Changing a nanobody against a Bacteroidales nucleotidyl transferase domain

Our target was a polymerase nucleotidyl transferase domain-containing protein from Bacteroidales: MKRPQIVEQIRKALAQVAPDAQAILYGSEARGEARPDSDIDLLILVDGNKLTVNEEDRIITPLYDIEIETGVQINARVLLKKIWENRPFQTPFIFNVMKEGIVL

Our starting nanobody, numbered sequentially like the target, was: QVQLQESGGGLVQPGGSLRLSCAASGSISSLLRMGWYRQDPGKGRELVALIARSGRATYAGSVKGRFTISRDNAKNTVYLEMSSLKPEDTAVYYCNAIRRTEDGGLEEFWGQGTQVTVSS

In silico complex, binder last:
């Protein structure tokens, strides 16, 4: 990680709004190749059978405050854990997350 | 694909007001957030405001209290209401959108920009 202080802010924010979620850092930050202006790419896996717009936004919008404070865009995707685990085939996205991802 | 069309820019005096609009079309059911950025000549883009699908908004400190972002989900349009405008608000304003993709990733789209000039 090149920017561990920002990653720690992300961890703290998620611990407050989604303590049971599994957050996976991927992309250039996970590979140790991030530049100061690189995005932070984040997959957030939540338990349950349904993910509403309001629940997704409740998890993601605290991260917007971090984007404002740091000037670093945070690309956060929230998925149901069961959907992630039961995908029918590997895409380049899935393969990269599984290969390089860091559980936060 | 998502297409974004900004409008509402123009020339205004300091202390004046403008309302920017950004209409989204195309594959819009998967949008996660929209926002406004701005760019001065020779500088990078600065984040101005973000709005989630639920309507929750976040603002840069330099515009908080003066700008309001809002969303009309029926029209798939995001607005930036700018008041108490200052010369330093002069910039090209860009609409931005991020959508979910089917494979679990994200995709980003930009409008073409609209000029806001605040000058005596």
């Amino acid at each position: 990680m090149k920017r561990p202080q920002i990653v720690e802010q992300i961890r703290k924010a998620l611990a407050q709004v989604a303590p049971d979620a599994q957050a996976i850092l991927y992309g250039s930050e996970a590979r140790g190749e991030a530049r100061p202006d690189s995005d932070i790419d984040l997959l957030i896996l939540v338990d349950g059978n349904k993910l509403t717009v309001n629940e997704e936004d409740r998890i993601i919008t605290p991260l917007y405050d971090i984007e404002i404070e740091t000037g670093v865009q945070i690309n956060a995707r929230v998925l149901l854990k069961k959907i992630w685990e039961n995908r029918p085939f590997q895409t380049p996205f899935i393969f990269n997350v599984m290969k390089e991802g860091i559980v936060l | 694909q998502v297409q974004l069309q900004e409008s509402g820019g123009g020339l205004v005096q300091p202390g004046g007001s403008l309302r920017l609009s950004c209409a989204a079309s195309g594959s819009i059911s998967s949008l996660l957030r929209m926002g406004w950025y701005r760019q001065d000549p020779g500088k990078g883009r600065e984040l101005v405001a973000l709005i989630a699908r639920s309507g929750r908004a976040t603002y840069a400190g330099s515009v908080k209290g003066r700008f309001t972002i809002s969303r009309d989900n029926a029209k798939n349009t995001v607005y930036l209401e700018m008041s108490s405008l200052k010369p330093e608000d002069t910039a090209v304003y860009y609409c931005n959108a991020i959508r979910r993709t089917e494979d679990g990733g994200l995709e980003e789209f930009w409008g073409q920009g609209t000029q806001v000039t605040v000058s005596s």

All the structures and binding outcomes here were computed, and none was measured.

The first step, L32I with G104W, was predicted to improve binding. In CDR3, glycine had offered only a backbone hydrogen bond to target R77. Tryptophan kept it and spread across target L79, I83, W84, R87, F93 and I94. Covering this largely hydrophobic patch probably helped, since position 32 remained peripheral. Both mutations were kept.

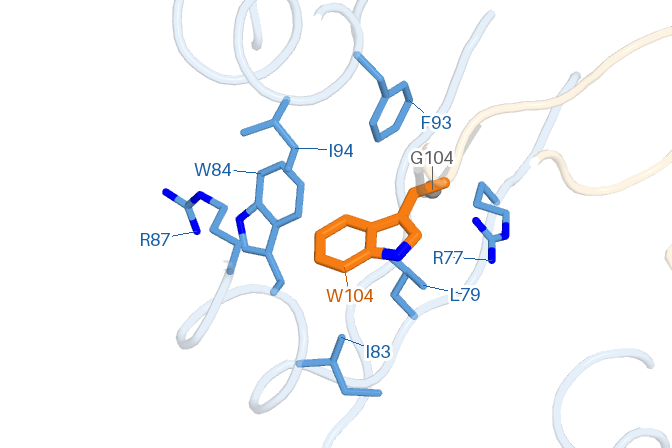
G104W beside target R77, W84 and F93, with the old side chain gray, the new orange and the target blue. Only one of the repeated predictions is pictured each time, with dashes for its possible hydrogen bonds; the discussion ignores those that don't recur across predictions.

Next came R56K and E108K, and predicted binding was reduced. K56 in CDR2 hydrogen-bonded to target T61 but lost arginine's contact with target R58. K108 turned a repulsion with target D39 into a salt bridge, while giving up a hydrogen bond to target Q73. Better charge pairing was apparently not enough, and neither mutation stayed.

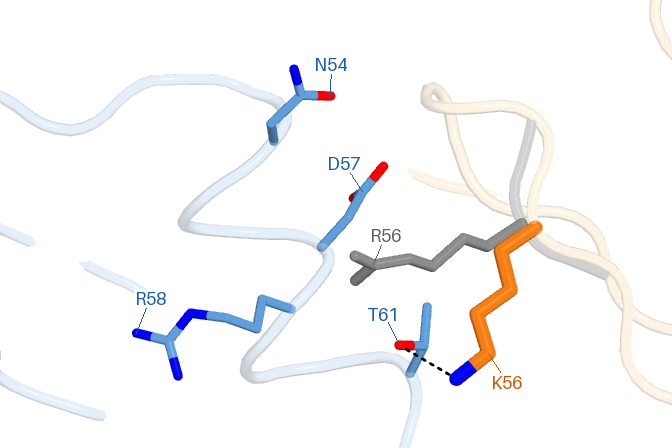
R56K with target N54, D57, R58 and T61.

With L50V and G105V, the nanobody was predicted to bind far more weakly. The shorter V50 still met target Y64, and position 105 still only grazed the target, but nearby R100 lost its packing against target R77. Perhaps CDR3 needed glycine's flexibility. We dropped both.

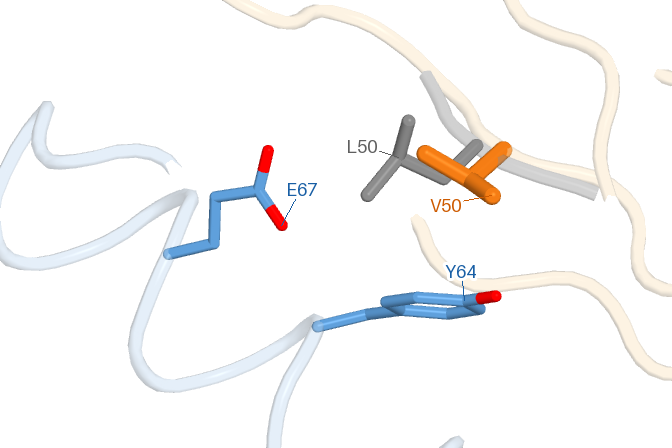
L50V with target Y64 and E67.

T58L with L106F was expected to hurt. L58 extended its contacts to target I68, and F106 covered the same target strand as leucine. However, binder A52 and R53 lost contacts with target D57, suggesting a shift in CDR2. The pair was discarded.

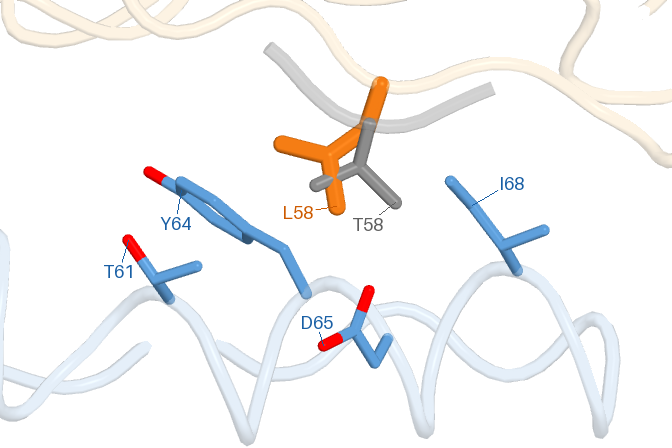
T58L with target T61, Y64, D65 and I68.

R53V and D103Y left predicted binding essentially unchanged. Valine lost arginine's salt bridge to target E56 but kept the backbone hydrogen bond to target D57, while Y103 settled against target T91. The salt bridge seemed dispensable, though the mutations could have offset each other. Neither was adopted.

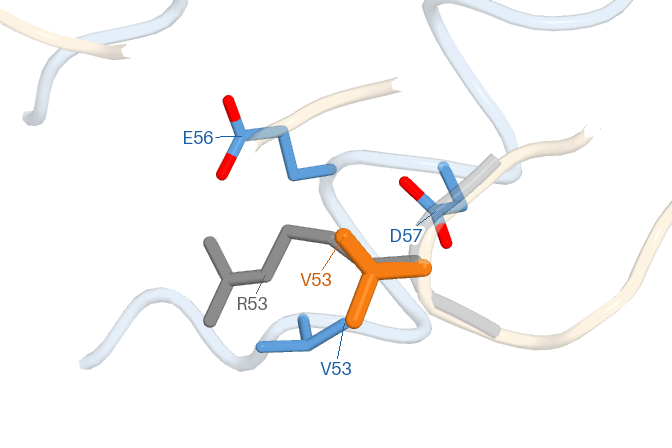
R53V with target V53, E56 and D57.

R100H with D103T was predicted to impair binding. Histidine replaced a repulsion with target R77 by a hydrogen bond, but gave up the salt bridge to target E56, and binder L106 lost some packing. T103 remained marginal, so the cost may have come from position 100. Both were rejected.

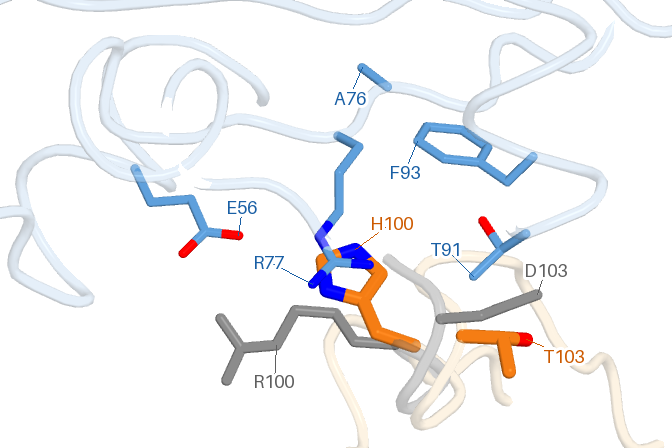
R100H and D103T with target E56, R77, T91 and F93.

Combining A52P, T58S and W104G gave what was expected to be a much weaker binder. Glycine vacated the hydrophobic patch, S58 scarcely reached target Y64 and D65, and P52 exchanged target D57 for Y64. With so much lost together, we could not single out a cause, and kept none.

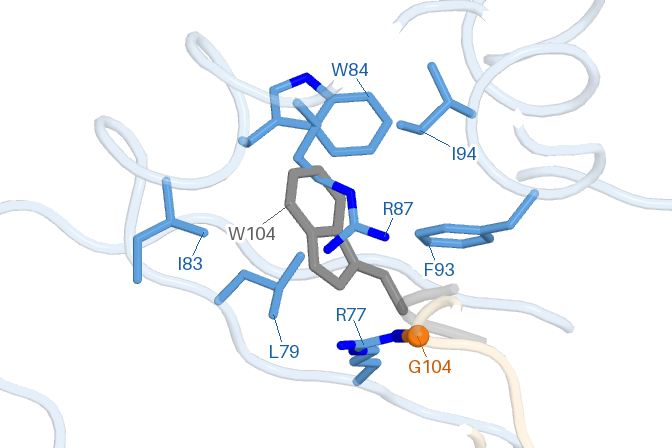
W104G with target L79, W84, F93 and I94.

After R53V and S54E, predicted binding was about the same. Valine again gave up the bridge to target E56. E54 gained packing on target V53 and N54, but replaced serine's side-chain hydrogen bond to target D57 with a like-charge approach. Both backbone bonds to D57 survived, perhaps explaining the tolerance. The best design so far stood.

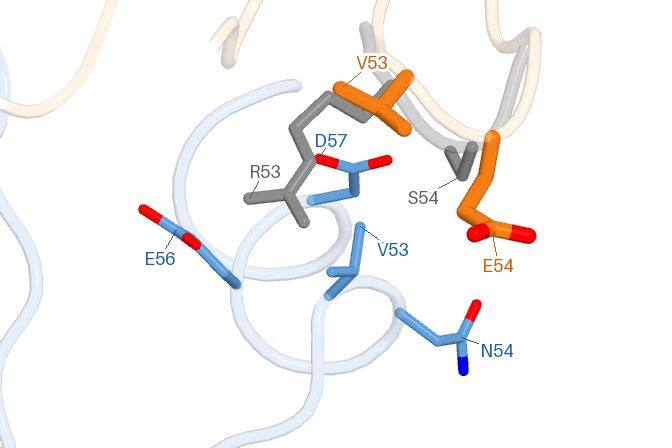
S54E and R53V with target V53, N54, E56 and D57.

We then tried R56Y, R100Y and L106F, and the design was predicted to bind more tightly. Y56 added packing and a hydrogen bond at target D65. Y100 hydrogen-bonded to target E56 and lay against target R77 without arginine's repulsion, plausibly suiting a site between opposite charges. F106 retained leucine's contacts. All three went forward.

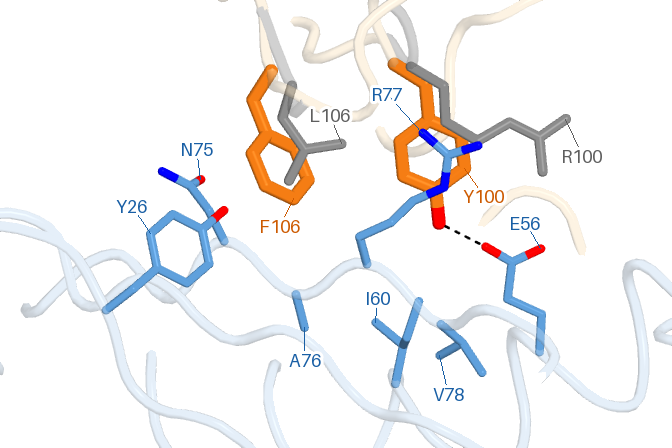
R100Y and L106F with target E56, N75, A76 and R77.

D103L with F106Y reduced predicted binding. L103 stayed at the fringe. Y106 made hydrogen bonds to target D39 and N75 but lost packing on target A76 and R77, and binder Y100 let go of target E56. The hydroxyl may have drawn the ring out of place. We kept neither.

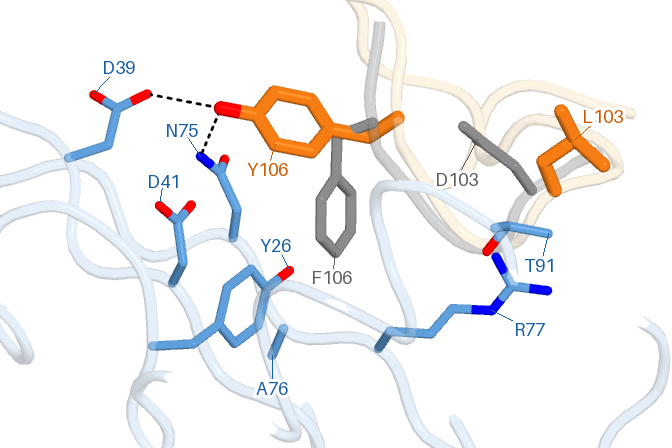
F106Y and D103L with target D39, N75, A76, R77 and T91.

R53D and Y100N were expected to hurt. D53 lost the salt bridges to target E56 and D57, along with arginine's packing, and put an acid near acidic neighbors. The smaller N100 still hydrogen-bonded to target E56 but no longer packed against it. Either change could have been costly, and both were dropped.

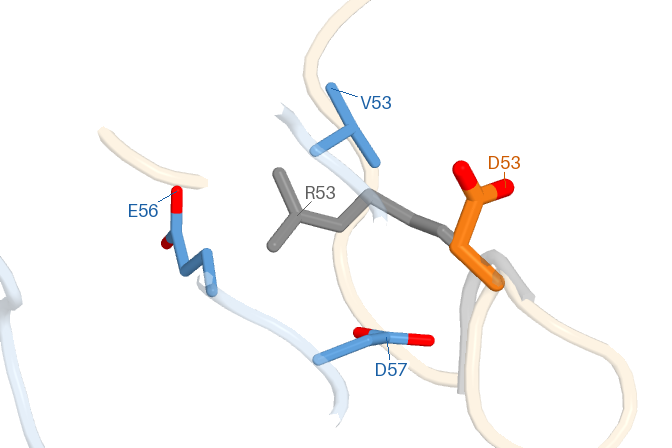
R53D with target V53, E56 and D57.

For Y56S with Y59V, predicted binding was virtually unchanged. Serine still touched target T61 but lost tyrosine's contacts with target D65, and position 59 remained peripheral. This suggested that the ring at 56 had contributed little to the earlier gain. The tyrosines stayed.

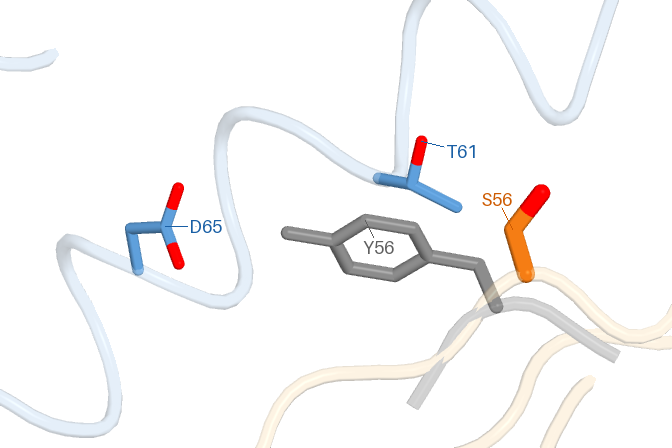
Y56S with target T61 and D65.

Y56F with Y100K was predicted to bind more weakly. F56 lost target D65, as the tolerated serine had, which pointed toward position 100. There, lysine formed a salt bridge with target E56 but restored a positive charge beside target R77. We discarded the pair.

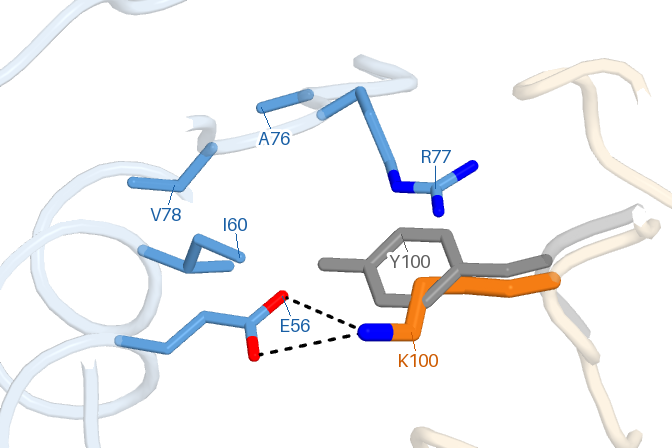
Y100K with target E56, A76 and R77.

With T58R and W104I, predicted binding was improved. Binder R58 turned threonine's hydrogen bond to target D65 into a salt bridge and lay along target T61 and Y64. Surprisingly, I104 abandoned nearly the whole hydrophobic patch, only brushing target F93. Binder Y100 now reached target L43, so a rearranged CDR3 may have compensated. This became the best design so far.

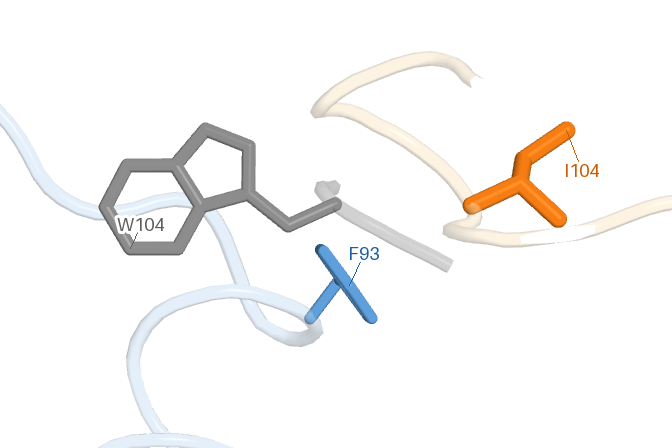
W104I near target F93, with the old binder laid onto the new pose.

I32L, R58S and Y100R were predicted to impair binding greatly. L32 remained marginal, and S58 kept only a hydrogen bond to target D65. R100 bridged to target E56, but lost tyrosine's packing on target L43 and F93 and faced the like charge of target R77. Binder E102 also lost its bonds to target R87 and T91. These losses probably added up, and nothing was kept.

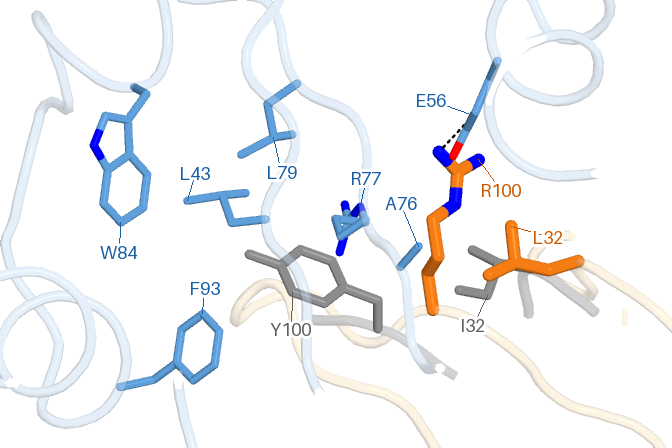
Y100R and I32L with target L43, E56, R77 and F93.

G105D with F106Y was expected to be a far weaker binder. D105 put a charge against hydrophobic target F93. Of phenylalanine's contacts with target Y26, D41, N75, A76 and R77, Y106 retained only N75, and binder Y100 lost target L43 and F93. Both mutations may have unsettled CDR3, and both were rejected.

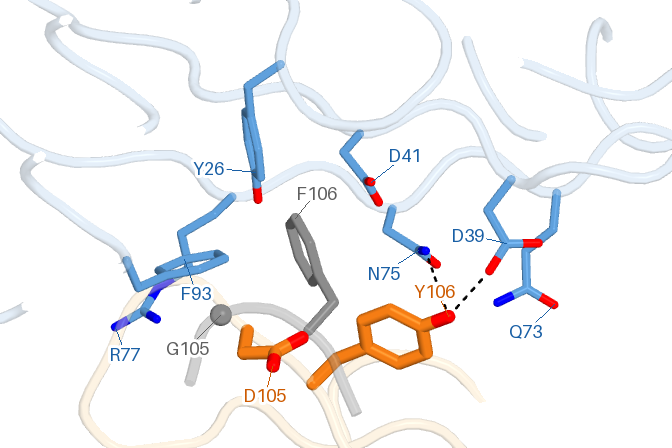
F106Y and G105D with target Y26, D41, N75, R77 and F93.

The best design overall carried L32I, R56Y, T58R, R100Y, G104I and L106F, and was predicted to bind far more tightly than the start: QVQLQESGGGLVQPGGSLRLSCAASGSISSLIRMGWYRQDPGKGRELVALIARSGYARYAGSVKGRFTISRDNAKNTVYLEMSSLKPEDTAVYYCNAIRYTEDIGFEEFWGQGTQVTVSS

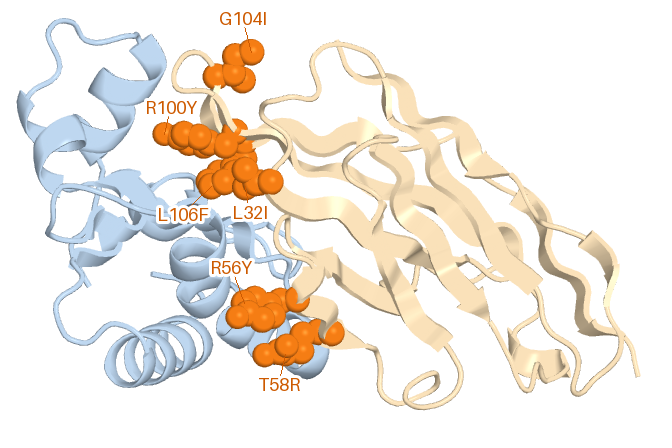
The final complex, target pale blue and binder pale orange, with side chains that differ from the start as orange spheres.

So what did this target want? Along its helical face, the predictions favored a long, positive side chain at binder position 58, pairing with target D65 and lying against Y64. Binder R33 bridged to target E67, and binder L50 also packed on target Y64. The binder's backbone at 53 and 54 held target D57, with some freedom in the side chains there and at 56.

In CDR3, the predictions favored uncharged aromatics: tyrosine at 100 against target L43, R77 and F93, and phenylalanine at 106 along target N75 to R77. Binder E102 added a salt bridge to target R87, and position 104 accommodated either tryptophan or isoleucine in different arrangements. They argued against a positive or smaller residue at 100, tyrosine at 106, serine at 58, and valine or aspartate replacing G105. Since mutations always came in groups, these preferences remained inferences.